Student: How does this starting antibody Fv sit on its target, a DUF4351 domain-containing protein from Nostocales?

Target: MRESVIYQDIQQEKALSIVIRQLRRKVGTVPPAQLLKIQALDSTQLDDLAEALLDFSDLTDLEAWLAQNQS

Starting design: VH: QVQLVQSGAEVKKPGASVKVSCKAFGYTFTIKNIHWVRQAPGQGLEWVGWINPDSGLTRYAQKFQGRVTMTRDTSISTAYMELSRLRSDDTAVYYCARQNRLNHNAALDYWGQGTMVTVSS VL: DIQMTQSPSSVSASVGDRVTIACQASQSIRDKLNWYQQRPGKAPQLLIYKASNLQSGVPSRFSGSGSGTDFTLTINSLQPEDFATYYCQQSKSTRYTFGGGTKLEIK

Structure prediction before any mutation:
């Protein structure tokens, strides 16, 4: 069941915060330019990143993922 | 109309290098990754790697790491793949292909005509 | 790397038949599975993306299904122009991989 735009925005913010915390644990500090790209991802792309980051070793893995998956 | 046009066939000796070009038409070159895929005679498709034309960032299959270099020239909307230290099992048709981005679709939606590279001793 | 296994490696069928081709990933790729058709002497062409979505211009007799590790391509009412080799390919990883291909021969 689809939810309101306001509820979807709150869900997106929570997903972003979780993904960013997990990224910091996997790859360390994420540069502002990459943070901006992550913030522009839609909910499907964020879910994809949440799965992919489990296999990241360093920032170059994030860079490659963003270069392939962002619009 | 979206089109990828590749450079002509090449014949090389073992130990040489080859550089194949892929010129893009009909869309903004920098917004979509270009992949390279090869196919040896009678064999299946083998992914070689991709380049992001905007940043120049690349990702290669592990098998080709250290022998392949992908570059681009955005002023002429052209991607390049260079394979060094050629050996006979590098004989293949080399394709470039464009990655889609829309609707979370990352498939290879347009392909070049292929470039035959023959490595003979 | 994610290995993609196709079966069968070849199949022979008649015009009008229903043909299914299987593709299996070595780990879950969710719906990030694409199918390509390659006619002899031609470059591959995209048929299906994200497991089940038909590419524009592809006849409706083609369909895809599956998720996770197991996927199928189905051709209903096989036509003479469907003689080709079919490849699955995963786009879950930043390093793509293809299945070994399935050659479809029409009697």
């Amino acid at each position: 069941m689809r939810e309101s735009v306001i509820y979807q925005d709150i869900q997106q913010e929570k997903a972003l915060s979780i993904v960013i915390r997990q990224l910091r644990r996997k790859v360390g500090t994420v540069p502002p330019a990459q943070l901006l790209k992550i913030q522009a991802l839609d909910s499907t792309q964020l879910d994809d990143l949440a799965e992919a980051l489990l296999d990241f070793s360093d920032l170059t893995d994030l860079e490659a993922w963003l270069a392939q998956n962002q619009s | 109309q979206v089109q990828l046009v590749q450079s002509g066939a090449e014949v090389k000796k073992p130990g040489a290098s080859v550089k194949v070009s892929c010129k893009a038409f009909g869309y903004t070159f920098t917004i979509k990754n270009i992949h390279w895929v090869r196919q040896a005679p009678g064999q299946g498709l083998e992914w070689v790697g991709w380049i992001n034309p905007d940043s120049g960032l690349t990702r290669y299959a592990q098998k080709f790491q250290g022998r392949v270099t992908m570059t681009r020239d955005t002023s002429i909307s052209t991607a390049y793949m260079e394979l060094s230290r050629l050996r006979s099992d590098d004989t293949a048709v080399y394709y470039c292909a464009r990655q889609n981005r829309l609707n979370h679709n990352a498939a290879l939606d347009y392909w070049g005509q292929g470039t035959m590279v023959t490595v003979s001793s | 790397d994610i290995q993609m296994t196709q079966s069968p490696s070849s199949v022979s069928a008649s015009v009008g038949d229903r043909v299914t081709i299987a593709c299996q990933a070595s780990q879950s790729i969710r719906d990030k599975l694409n199918w390509y058709q390659q006619r002899p002497g031609k470059a591959p062409q995209l048929l299906i993306y994200k497991a089940s979505n038909l590419q524009s211009g592809v006849p409706s007799r083609f369909s895809g299904s599956g998720s996770g590790t197991d996927f199928t391509l189905t051709i209903n009412s096989l036509q003479p122009e469907d003689f080709a080799t079919y490849y699955c390919q995963q786009s879950k990883s930043t390093r793509y991989t293809f299945g070994g291909g399935t050659k479809l021969e029409i009697k």

Tutor: It lies against a mostly helical surface. Its heavy chain (HC) covers the target's Ala64, Ala67 and Gln68, while its light chain (LC) also reaches Gln68 and pairs positive charges with Asp48 and Glu51. Binder residues carry HC or LC, unprefixed residues are the target's, and numbering is sequential along each chain. All structures and outcomes here are computed predictions, not laboratory measurements.

Student: The starting design is the current lead, then. HC Trp50, in CDR-H2, rests against Ala64, Ala67 and Gln68. What does HC p.Trp50Ser do?

Tutor: The mutant ranks far lower, and no reliable pose emerges. Serine is probably too small to cover the alanines as the indole ring does.

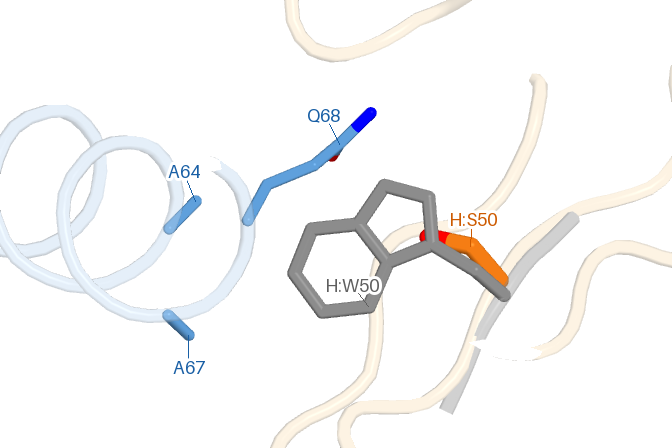
HC p.Trp50Ser near Ala64, Ala67 and Gln68, with the old side chain gray, the new one orange and target residues blue. Here and below, any dashes link polar atoms that lie close in one sampled model; the description keeps to bonds found in a majority of the models.

Student: HC Arg101, in CDR-H3, hydrogen-bonds to the Ala67 and Gln70 backbones and leans on Gln70. What about HC p.Arg101Ser?

Tutor: It is predicted to be harmless, though the lead stays. Serine only grazes Gln70 and Ser71, but LC Ser93 and LC Thr94 gain backbone hydrogen bonds to Gln68, which may compensate.

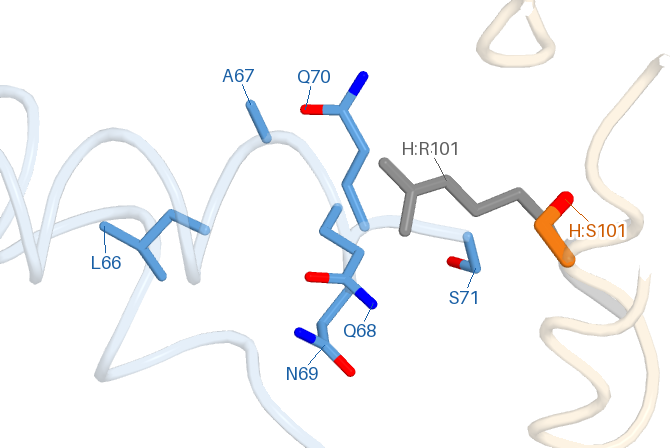
HC p.Arg101Ser beside the target stretch from Leu66 to Ser71.

Student: And HC p.Trp50Asn, replacing that ring over Ala64, Ala67 and Gln68 with an amide?

Tutor: This ranks worse. Asparagine hydrogen-bonds to Gln68 but gives up the ring's packing, and LC Tyr96 loses its bond to Gln68. A polar contact apparently cannot replace broad coverage.

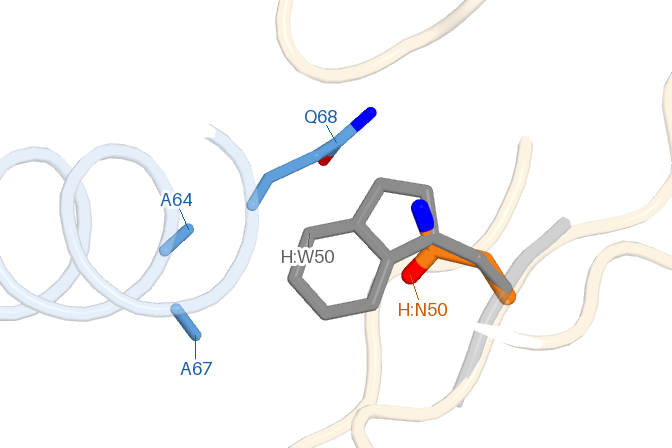
HC p.Trp50Asn with target Ala64, Ala67 and Gln68.

Student: HC Leu57, in CDR-H2, lies against Glu63 and Ala64. How does HC p.Leu57Arg fare?

Tutor: It is a much poorer predicted binder, with no dependable placement. Despite the acidic residues nearby, this spot may need compact nonpolar packing more than another charge.

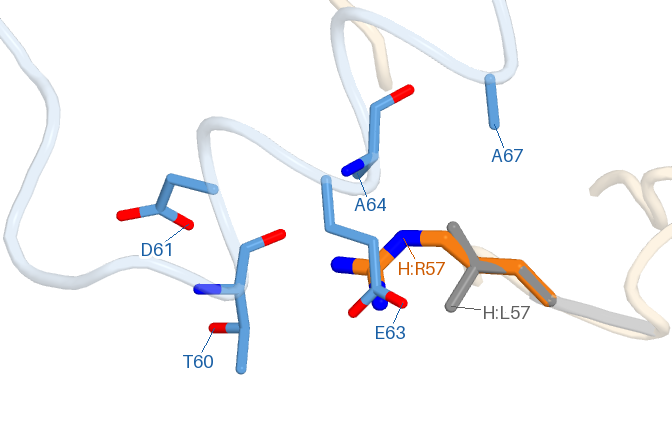
HC p.Leu57Arg laid onto the earlier design's pose, near target Asp61, Glu63 and Ala64.

Student: HC Asn33, in CDR-H1, hydrogen-bonds to Ala67's backbone. What follows from HC p.Asn33Tyr?

Tutor: The mutant ranks far worse, and its pose is uncertain. A bulky ring plausibly crowds a place where the short amide fits.

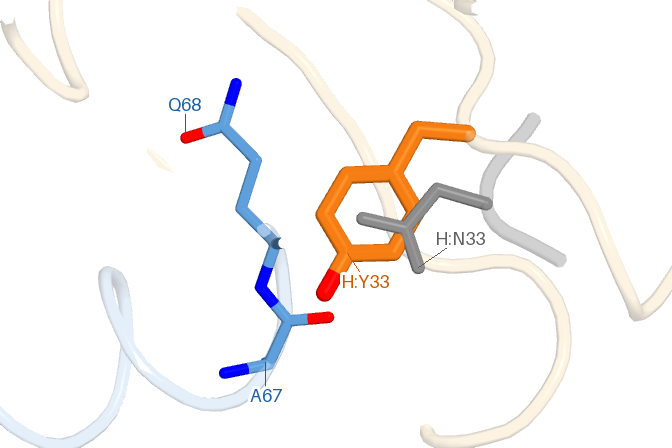
HC p.Asn33Tyr beside target Ala67 and Gln68.

Student: HC Arg59, in CDR-H2, forms a salt bridge with Asp61 and rests on Ala64. What about HC p.Arg59Gln?

Tutor: That is predicted to be harmful. Neutral glutamine makes no salt bridge and only brushes Ala64, and those losses likely explain the drop.

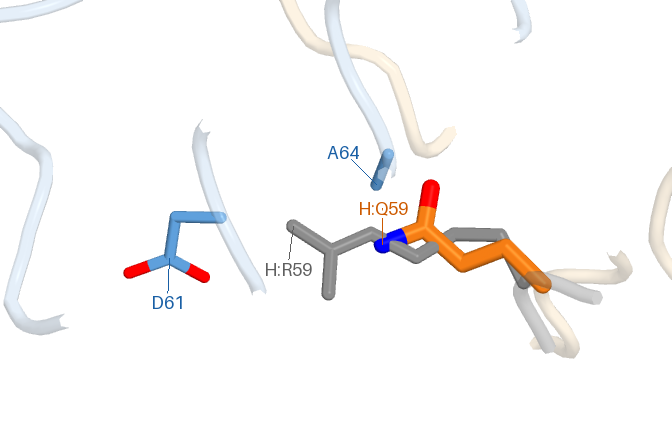
HC p.Arg59Gln with target Asp61 and Ala64.

Student: LC Tyr96, in CDR-L3, hydrogen-bonds to Gln68. Does LC p.Tyr96Leu matter?

Tutor: It ranks about the same and is not kept. Leucine scarcely reaches Gln68, but HC Trp50 and the LC Ser93 backbone gain hydrogen bonds to it, perhaps offsetting the loss.

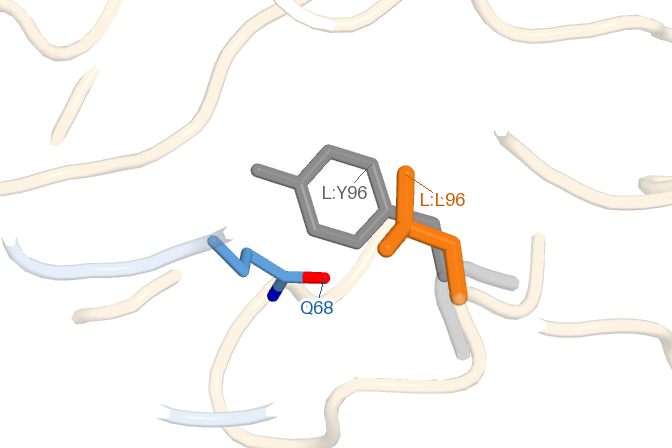
LC p.Tyr96Leu beside target Gln68.

Student: What if HC p.Arg59Gly removes the side chain that meets Asp61 and Ala64?

Tutor: The mutant ranks far lower, without a convincing pose. Glycine offers neither charge nor side-chain packing, and may also loosen the backbone.

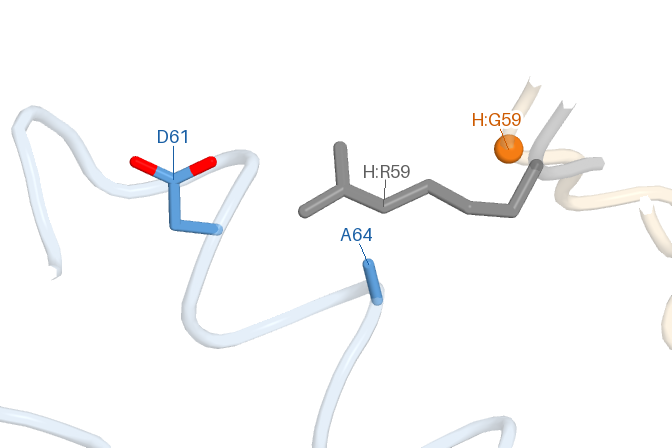
HC p.Arg59Gly near target Asp61 and Ala64.

Student: And HC p.Arg59Lys, putting a different positive residue by Asp61 and Ala64?

Tutor: It is predicted to be very harmful, and the complex cannot be placed reliably. Charge alone seems insufficient: arginine's reach and flat guanidinium group may provide a geometry that lysine cannot.

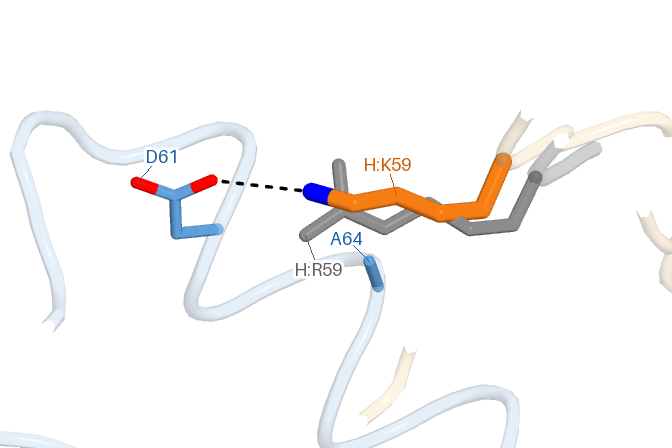
HC p.Arg59Lys alongside target Asp61 and Ala64.

Student: HC His35, in CDR-H1, only skims Gln68. How does HC p.His35Ser compare?

Tutor: It ranks worse. Serine has no consistent target contact, and HC His104 loses its hydrogen bond to Asp42. HC His35 may support neighbouring loops, since its own contact explains little.

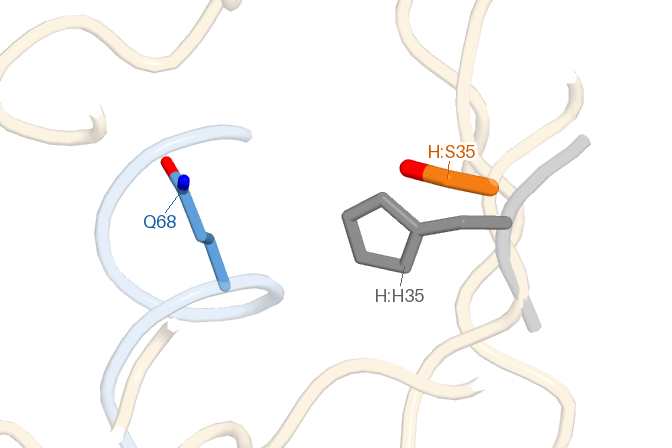
HC p.His35Ser with target Gln68.

Student: LC Thr94, in CDR-L3, nestles against Trp65 and Gln68. What does LC p.Thr94Ser do?

Tutor: It gives a far poorer predicted binder with no trustworthy pose. Serine keeps the hydroxyl, so threonine's methyl group probably matters for packing or loop shape.

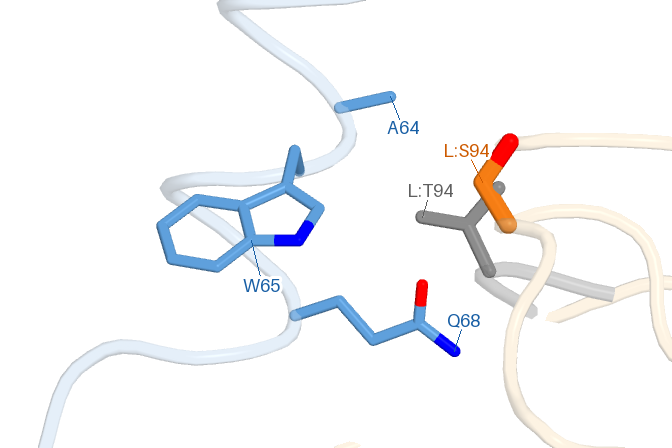
LC p.Thr94Ser near target Ala64, Trp65 and Gln68.

Student: In the same loop, LC Lys92 hardly contacts Glu51. What about LC p.Lys92Arg?

Tutor: This mutant ranks higher and becomes the current lead. Arginine hydrogen-bonds to Glu51's backbone and forms a salt bridge with Asp55, while LC Thr94 gains packing against Ala64. The longer, forked side chain likely spans this acidic patch better.

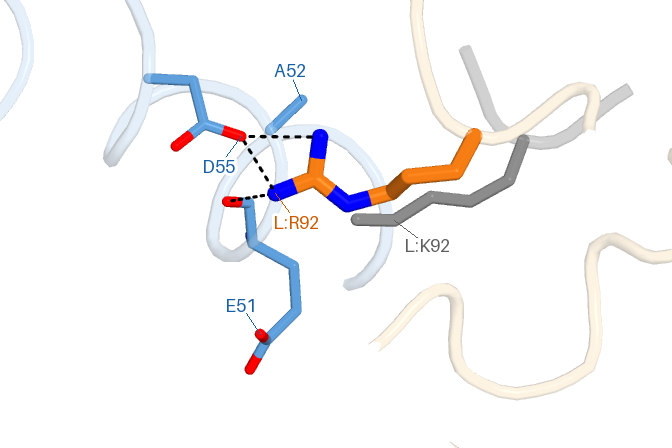
LC p.Lys92Arg with target Glu51, Ala52 and Asp55.

Student: In this lead, HC Arg101 only grazes Gln70 and Ser71. How does HC p.Arg101Leu fare?

Tutor: Its rank is essentially unchanged, so the lead stays. Leucine just brushes Ser71. LC Arg92 gains a salt bridge with Glu51 while HC Gln99 loses its bond to Gln68, possibly an even trade.

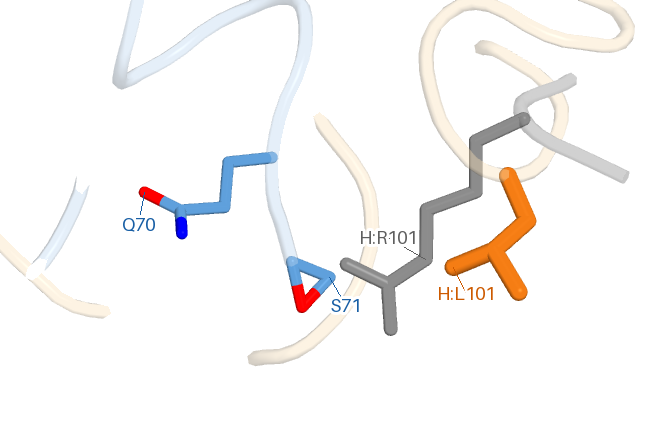
HC p.Arg101Leu beside target Gln70 and Ser71.

Student: HC Asn33 now has only faint contact with Ala67 and Gln68. And HC p.Asn33Asp?

Tutor: The substitution is predicted to be harmful. Aspartate's contacts are equally faint, so they do not explain it. A negative charge may be unwelcome near backbone carbonyls on an acidic target.

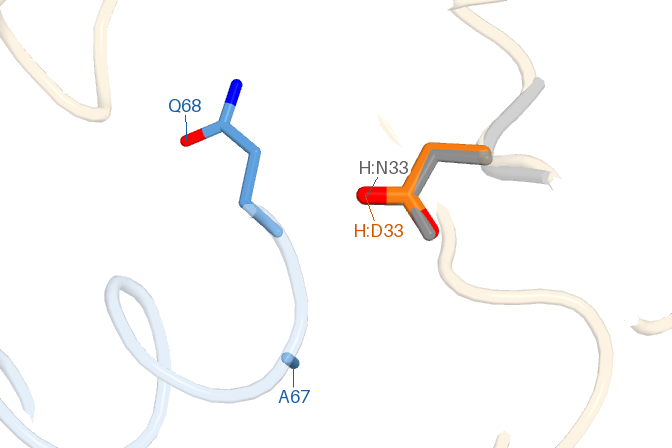
HC p.Asn33Asp near target Ala67 and Gln68.

Student: HC Arg59 still pairs with Asp61 and lies on Ala64. What happens with HC p.Arg59Ser?

Tutor: It ranks far worse, leaving the pose unresolved. Short, neutral serine presumably cannot replace either interaction.

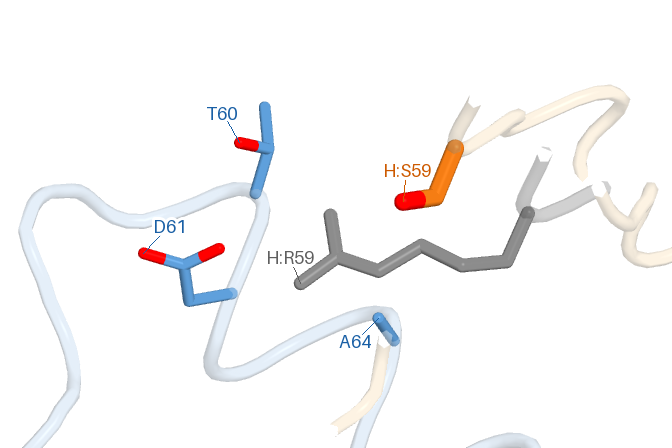
HC p.Arg59Ser with target Thr60, Asp61 and Ala64.

Student: What about HC p.Arg101Asn, where the arginine skims Gln70 and Ser71?

Tutor: It is predicted to be helpful and joins LC p.Lys92Arg in the current lead. Asparagine hydrogen-bonds to Gln70's backbone, and LC Arg92 adds packing and a salt bridge with Glu51, though HC Gln99 loses its bond to Gln68. The leucine mutant shows similar shifts elsewhere without improving, so the short amide's own bond may make the difference.

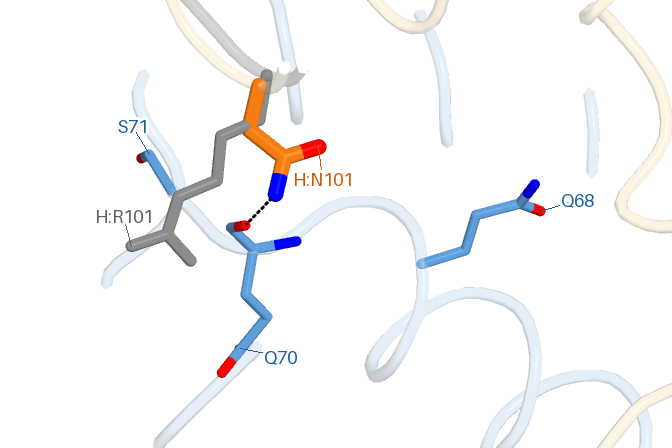
HC p.Arg101Asn beside target Gln68, Gln70 and Ser71.

Student: LC Tyr96 now both hydrogen-bonds to Gln68 and presses against it. What does LC p.Tyr96Trp do?

Tutor: The mutant ranks better and becomes the current lead. Tryptophan keeps both interactions, and Gln68 gains hydrogen bonds with HC Trp50, HC Asn101 and the LC Ser91 backbone. HC Trp50 stops packing against Gln68, and HC Asn52 loses its bond to Ala67. The larger ring may settle Gln68 into a better polar network.

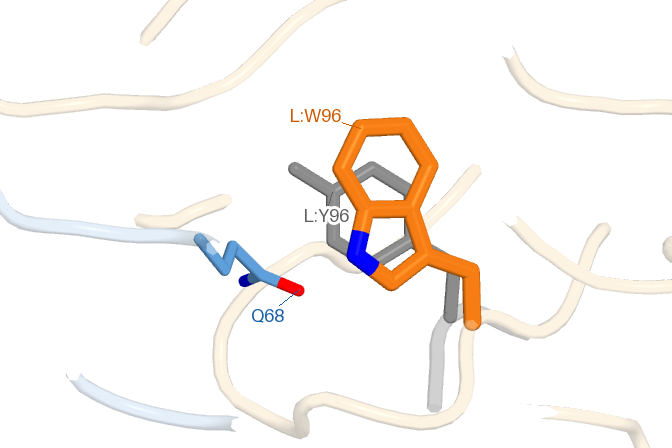
LC p.Tyr96Trp with target Gln68.

Student: Which design is best overall?

Tutor: The one carrying LC p.Lys92Arg/HC p.Arg101Asn/LC p.Tyr96Trp. It ranks far higher than the start, and its interface is predicted with confidence.

Final design: VH: QVQLVQSGAEVKKPGASVKVSCKAFGYTFTIKNIHWVRQAPGQGLEWVGWINPDSGLTRYAQKFQGRVTMTRDTSISTAYMELSRLRSDDTAVYYCARQNNLNHNAALDYWGQGTMVTVSS VL: DIQMTQSPSSVSASVGDRVTIACQASQSIRDKLNWYQQRPGKAPQLLIYKASNLQSGVPSRFSGSGSGTDFTLTINSLQPEDFATYYCQQSRSTRWTFGGGTKLEIK

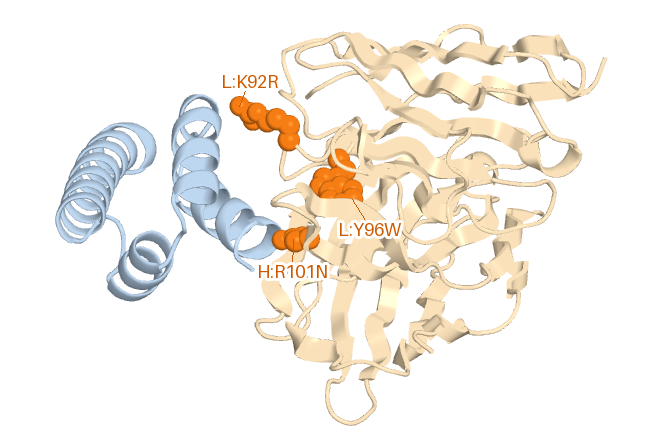
The whole final complex, with the target pale blue, the binder pale orange and side chains that differ from the start as orange spheres.

Student: So what does this target want from a binder?

Tutor: The predictions favor nonpolar cover for the helix running from Glu63 to Gln68: a broad ring at HC Trp50, an aliphatic chain at HC Leu57 and the methyl-bearing LC Thr94. They favor surrounding Gln68 with hydrogen-bond partners, including the large aromatic LC Trp96, and meeting the nearby target backbone with short neutral amides at HC Asn33 and HC Asn101.

For the acidic patches, they favor HC Arg59 against Asp61 and LC Arg92 against Glu51 and Asp55, with lysine ranking lower at both. LC Arg30 and LC Lys32 pair with Asp48, and HC His104 meets Asp42, though no mutant tests them.

They disfavor replacing HC Arg59, shrinking HC Trp50, HC His35 or LC Thr94, putting arginine in place of HC Leu57, and adding bulk or negative charge at HC Asn33.